# Side-chain replacements in a minibinder against a Mesorhizobium CDC27 family protein

Target, a CDC27 family protein (possibly a single domain) from an unclassified Mesorhizobium: LNPYFPDVLLHFQALALFQLGRYEEAVDLLMQRLARNAVTDVSRALLAASYGYLGRLEEARAAWQDLLRVNPDYSLEYRRKVLPYKNPADFEIMVDGLRKAGLVQ

Starting minibinder, 72 residues: MPVPFSLEVLKALKKIVSPSVEVEVPAEEDVKFYVKMEKEDDDYYLAIYVRDDKDKSKKFAIKLTPEGSSKL

The binder lays its strands across a target helix bearing Phe12, Gln13, Ala16, Gln19 and Leu20. Next to it, the binder's backbone hydrogen-bonds to the target loop running from Leu83 to Lys86, and the binder's second helix reaches the target's Tyr78 and Val82. All structures and binding effects here are computed predictions, not laboratory measurements.

Each trial modifies the incumbent, meaning the best design so far, and is compared with it.

## Trial 1: F33M

F33M improves predicted binding. In the binder's first strand, Phe33 rests against the target's Phe12, Gln13 and Ala16, and methionine reaches the same residues. The contacts therefore don't explain the gain, though a flexible chain may fit this surface more easily than a rigid ring. This design becomes the incumbent.

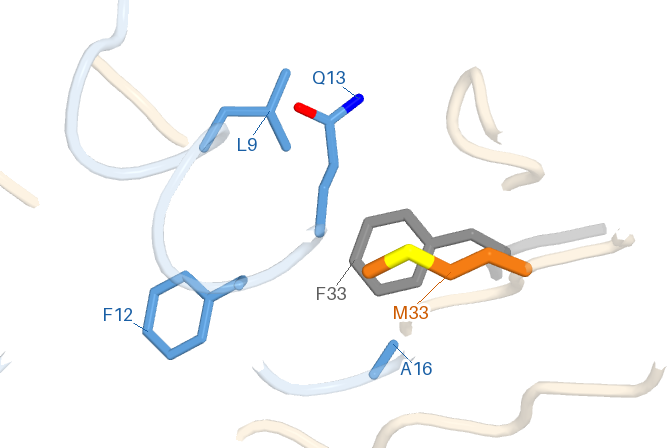
F33M near target Leu9, Phe12, Gln13 and Ala16, with the old side chain gray, the new one orange and target residues blue. Dashes in these pictures mark polar contacts in a single prediction; the text counts only contacts that most of the models share.

## Trial 2: I62P

With I62P, computed binding goes down sharply. Ile62, in a binder loop, touches the target's Leu83 and Tyr85, while proline keeps only Tyr85 and the binder shifts. The flanking residues hydrogen-bond to the target through their backbone, so a shorter, stiffer residue here may be hard to accommodate in this design.

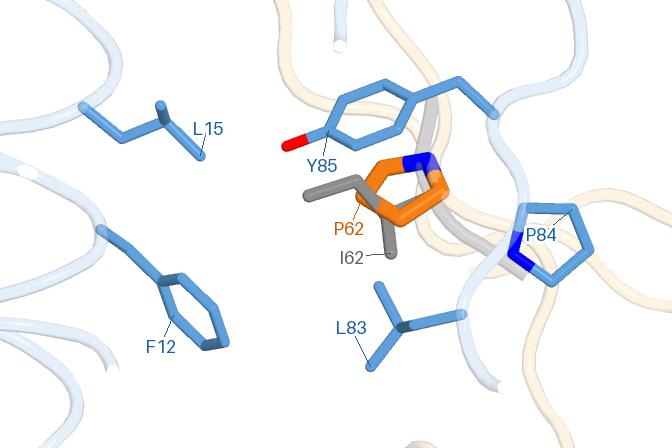
I62P beside target Phe12, Leu15, Leu83, Pro84 and Tyr85.

## Trial 3: L10K, K11L, I62P

Combining L10K, K11L and I62P gives a large predicted loss. The first two lie in the binder's first helix, where Lys10 makes no lasting contact and Leu11 only grazes target Asn2. Pro62 again lacks the Leu83 contact, and binder Pro26 loses its backbone hydrogen bond to target Gln13. The proline is the likeliest cause, given trial 2.

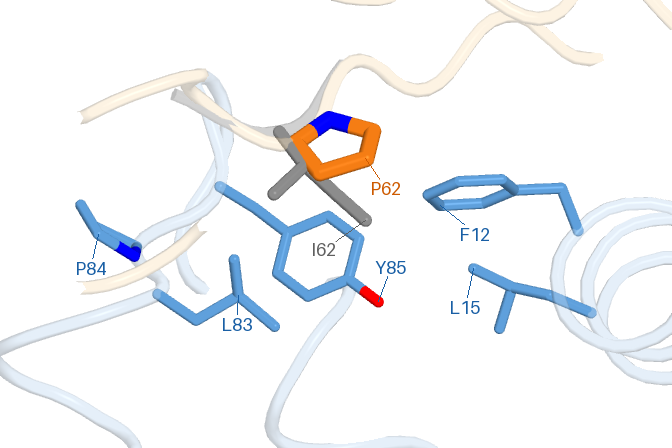
I62P with target Phe12, Leu15, Leu83, Pro84 and Tyr85.

## Trial 4: L10K

L10K alone leaves predicted binding essentially unchanged. Neither leucine nor lysine at this helix position engages the target, which presumably explains why a charge is tolerated. The incumbent keeps Leu10.

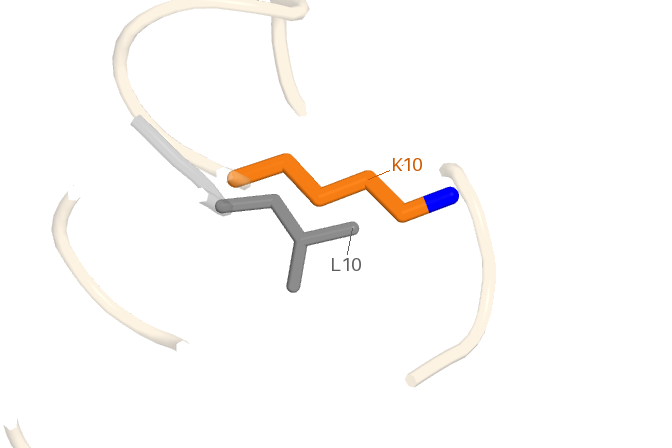
L10K, with no target residue near enough to draw.

## Trial 5: E28L, S57I, S69D

The design carrying E28L, S57I and S69D ranks far lower. Leucine at binder loop position 28 removes a like-charge pairing with target Glu25 and still touches target Leu17, but the nearby binder residues Val25 and Val31 lose contacts. Binder positions 57 and 69 only brush target Leu20 and Leu83, respectively, before and after. Any electrostatic relief is apparently outweighed, and no single replacement can be blamed.

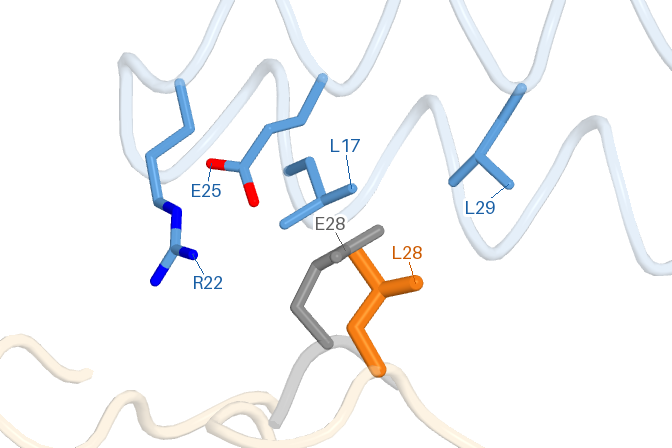
E28L near target Leu17, Arg22, Glu25 and Leu29.

## Trial 6: V3L, K14V, G68M

Together, V3L, K14V and G68M reduce predicted binding. Binder positions 3 and 14 stay clear of the target. Gly68, in the second helix, lies just within reach of target Val82 and Leu83. Methionine there leans on Leu83, while binder Ile62 trades Leu83 for target Phe12, so the new contact may simply displace an old one.

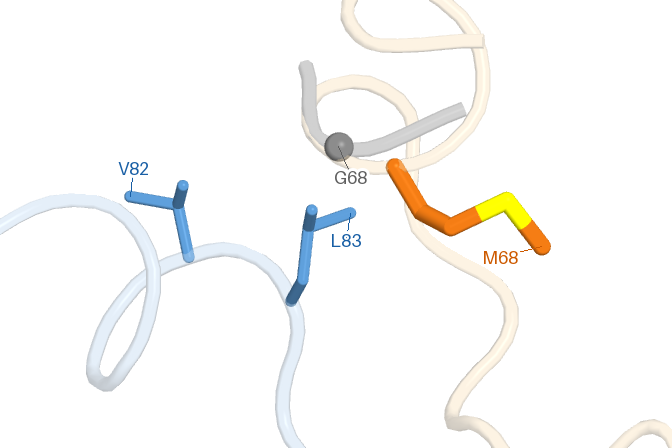
G68M beside target Val82 and Leu83.

## Trial 7: L7E, I62P, G68M

Computed binding falls steeply with L7E, I62P and G68M. The binder adopts a different pose, in which none of these residues holds a target contact. Position 7 had none to begin with, whereas 62 and 68 both faced target Leu83, so altering that pair may be what unseats the binder.

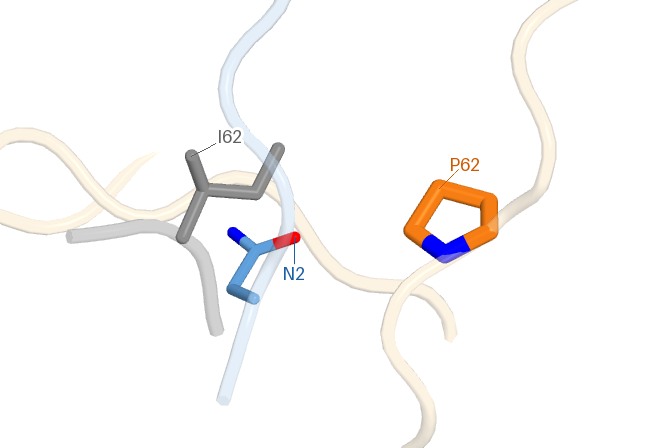
I62P with target Asn2, the old binder laid onto the new pose.

## Trial 8: V31Y, I62M, G68I

The set V31Y, I62M and G68I is computed to be unfavorable. Binder Tyr31 touches target Leu17 just as valine did. Met62 keeps target Tyr85 but swaps Leu83 for Phe12 and Leu15, and Ile68 settles against target Val82 and Leu83. Meanwhile, binder Val25 and Glu28 lose contacts along the target helix. Added bulk on one side may loosen the other, though the three effects can't be separated.

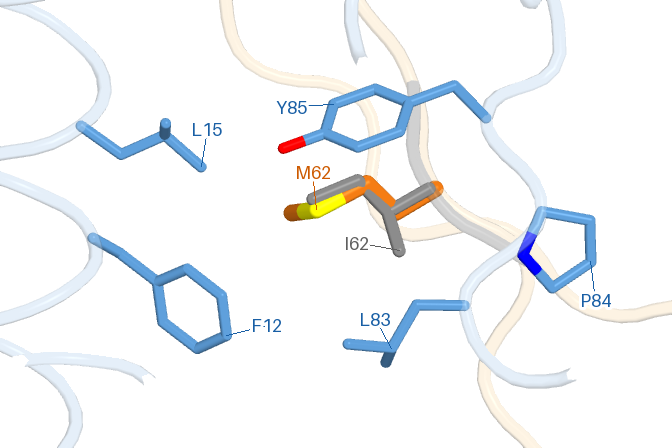
I62M among target Phe12, Leu15, Leu83, Pro84 and Tyr85.

## Trial 9: G68M

By itself, G68M produces a predicted loss. Methionine gains target Leu83, but binder Ile62 and Leu72 both lose it. Binder Lys71 also leaves target Tyr78 and sits near the like-charged Arg79. Glycine probably leaves the room its neighbors need to reach the target, and this replacement could account for trial 6.

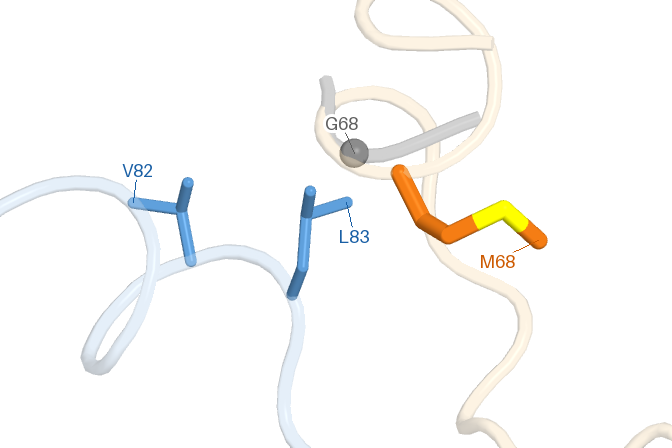
G68M next to target Val82 and Leu83.

## Trial 10: L7E

Predicted binding stays about level with L7E. This position in the first helix makes no regular target contact with either side chain. Elsewhere, a new salt bridge from binder Asp52 to target Arg22 accompanies lost contacts at binder Ala12 and Val25. The replacement is not kept, and it seems an unlikely cause of the drop in trial 7.

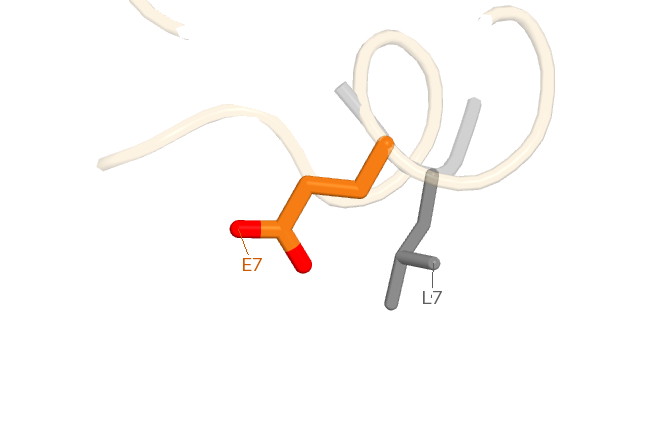
L7E, too far from the target for any of its residues to be drawn.

## Trial 11: K56Y, K58H, G68Y

K56Y, K58H and G68Y together greatly reduce predicted binding. In the binder's third strand, Lys56 hydrogen-bonds to the backbone of target Leu20, and Lys58 bonds to target Gln19 and forms a salt bridge with Asp90. Their replacements make no lasting contact in what is now a different pose, while Tyr68 lies against target Phe12, Leu83 and Pro84. Lost polar anchors, bulk at 68, or both could be responsible.

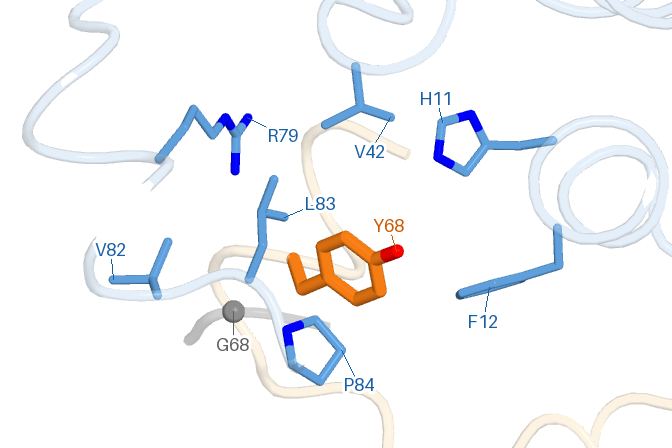
G68Y among target His11, Phe12, Val42, Arg79, Val82, Leu83 and Pro84.

## Trial 12: I62Q

I62Q ranks far below the incumbent. The binder can't be placed reliably, so there are no new contacts to interpret. Isoleucine sat against target Leu83 and Tyr85, and a polar amide plausibly suits that greasy patch poorly.

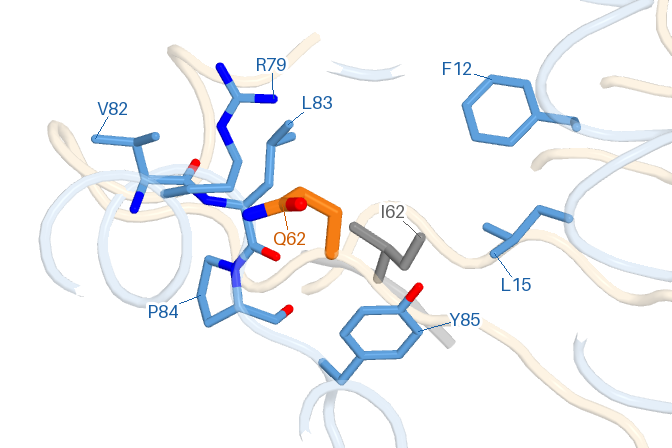
I62Q laid onto the earlier design's pose, near target Phe12, Leu15, Leu83 and Tyr85.

## Trial 13: K71R

K71R makes no clear difference to computed binding. Lys71, in the binder's second helix, lies along target Tyr78 and Arg79, whereas arginine forms a salt bridge with target Asp41. The exchange appears roughly even, and the incumbent retains lysine.

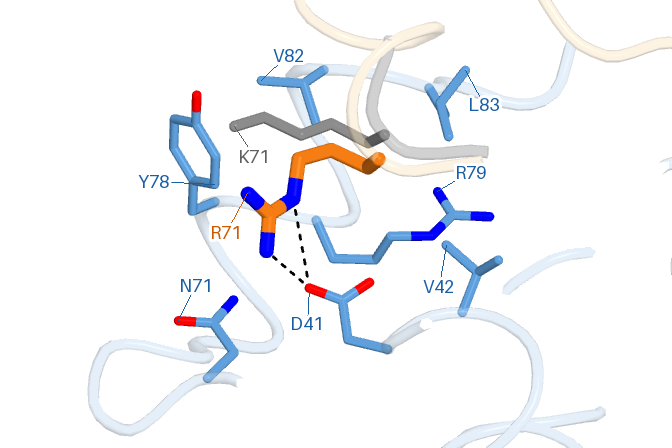
K71R near target Asp41, Tyr78 and Arg79.

## Trial 14: K58I

Computed binding goes down with K58I. Isoleucine touches target Gln19 and Leu20 but can reproduce neither the lysine's hydrogen bond to Gln19 nor its salt bridge to target Asp90. Binder Pro26 also loses its bond to target Gln13. Nonpolar contact seems a poor substitute for a charged tip at this edge of the site.

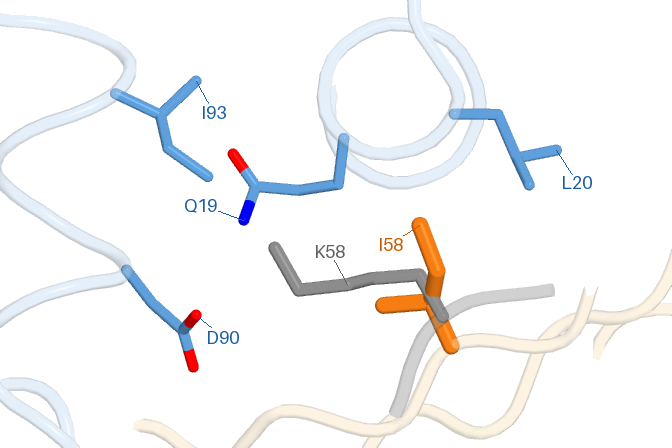
K58I beside target Gln19, Leu20, Asp90 and Ile93.

## Trial 15: Y45Q

Y45Q brings a large predicted loss. Tyr45, in the binder's second strand, lies against target Lys86, and an aromatic ring is a good partner for lysine's long chain. Glutamine makes no stable contact, and the binder takes a different pose. The ring may help position the target loop, support the binder's own fold, or both.

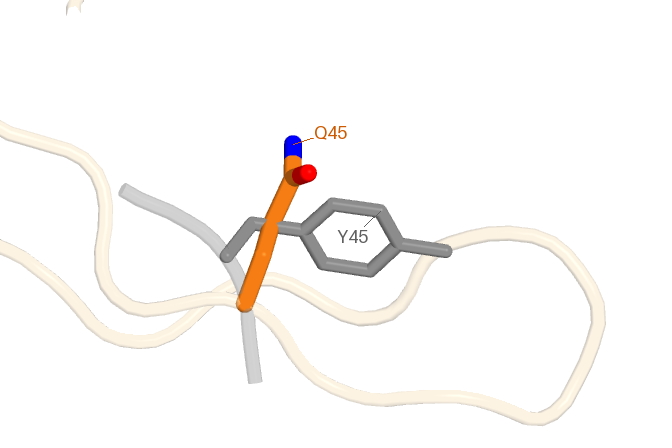
Y45Q with the old binder laid onto the new pose and no target residue close enough to draw.

## Trial 16: I48M, R51E, F60L

I48M, R51E and F60L are computed to be strongly unfavorable as a group. In the binder's strands, Ile48 touched target Phe12, Arg51 skimmed Leu20, and Phe60 spanned Leu15, Ala16, Gln19 and Tyr85. The pose shifts and none of the new residues keeps a contact. Losing the ring that bridges the target's helix and loop is a plausible cause, but it isn't tested alone.

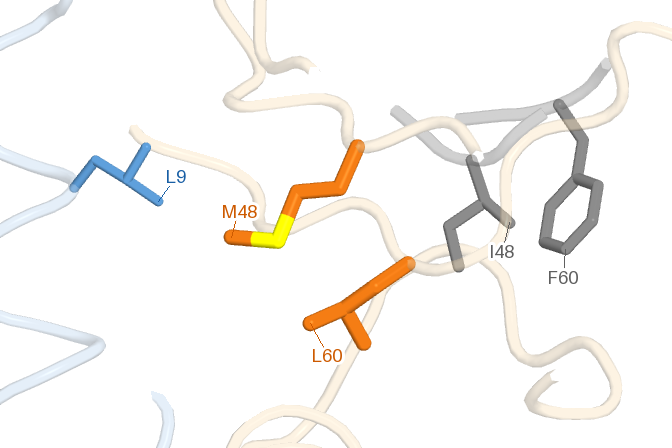
F60L and I48M with target Leu9, the old binder laid onto the new pose.

## Trial 17: V50L

Predicted binding is much reduced by V50L. Val50, in the binder's second strand, fits against target Ala16 and Leu20, while leucine reaches only Leu20. Binder Glu28 also comes away from target Leu17 and Glu25. The longer side chain may prop the sheet off the helix, and leucine also favors strands less than valine does.

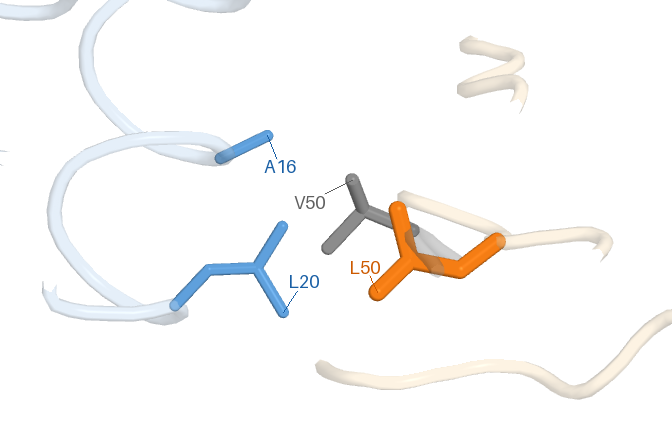
V50L facing target Ala16 and Leu20.

## Trial 18: P19E, A27V, I62P

With P19E, A27V and I62P, computed binding goes up. Binder position 19, in the first helix, stays off the target with either residue. Val27 gives a binder loop a contact with target Gln13 that alanine lacked, and Pro62 touches only target Tyr85, as in trial 2.

Since proline alone gave a large predicted loss, its effect evidently depends on the rest of the binder. Val27 may steady the interface, or replacing Pro19 may relax the fold, but neither is tested separately. All three pass into the new incumbent.

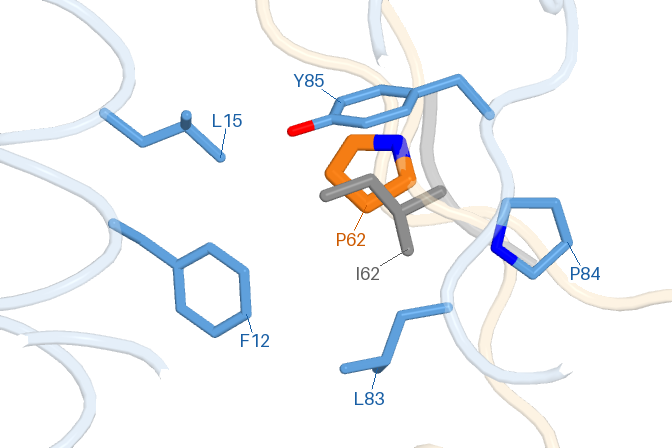
I62P close to target Phe12, Leu15, Leu83, Pro84 and Tyr85.

## Trial 19: L10K, E28V, Y45W

Adding L10K, E28V and Y45W makes the design rank far lower. Binder Lys10 remains away from the target. Val28 keeps target Leu17 but leaves Glu25, and Trp45 touches target Tyr85 as well as Lys86. Binder Lys58 loses its hydrogen bond to target Gln19. L10K was neutral earlier, so suspicion falls on the other two, though their contacts don't explain so large a drop.

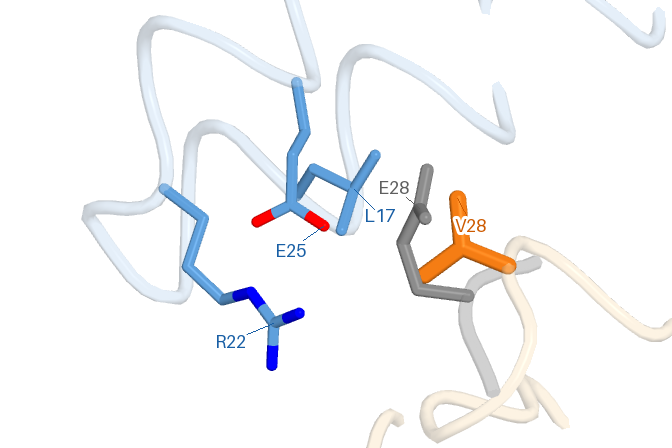
E28V near target Leu17, Arg22 and Glu25.

## The resulting design

The best design overall comes from trial 18 and carries P19E, A27V, F33M and I62P. It ranks higher than the start, and its interface is predicted with confidence.

Final sequence: MPVPFSLEVLKALKKIVSESVEVEVPVEEDVKMYVKMEKEDDDYYLAIYVRDDKDKSKKFAPKLTPEGSSKL

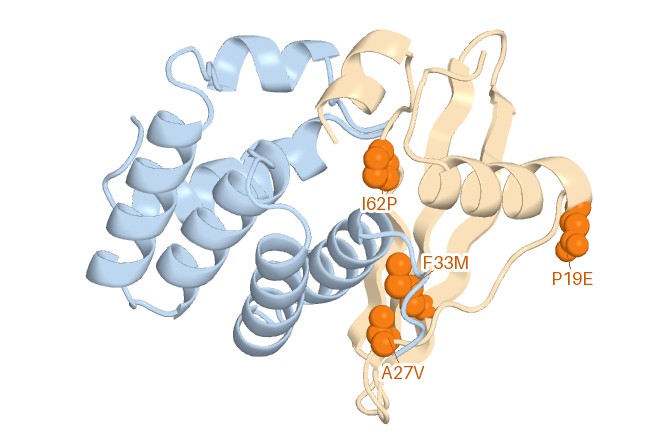
The whole final complex, with the target pale blue, the binder pale orange and side chains that differ from the start as orange spheres.

## What this target wants from a binder

The predictions favor a closely fitted nonpolar face over the target helix from Phe12 to Leu20. On the binder, that means methionine over phenylalanine at 33, valine over leucine at 50, and probably retaining Phe60 to bridge the helix and Tyr85. Val27 adds contact with target Gln13, though its own contribution is unknown.

At the target's Leu83 to Lys86 loop, the favored binder keeps backbone hydrogen bonds from positions 61 and 63, tyrosine at 45 and glycine at 68. Position 62 appears to need a nonpolar residue: isoleucine, or proline when accompanied by Glu19 and Val27. Around the rim, the predictions favor Lys58 for target Gln19 and Asp90. The final design also pairs binder Asp30 and Asp52 with target Arg22, and binder Glu38 and Glu40 with target Lys86.

The predictions argue against bulk at binder position 68, glutamine at 45 or 62, and trading the charge at 58 for nonpolar contact. Nonpolar residues at 28 appear only in combinations that rank lower, so removing that like-charge pairing has no demonstrated benefit. Binder positions 7, 10 and 71 tolerate the charged replacements tried, with no predicted gain.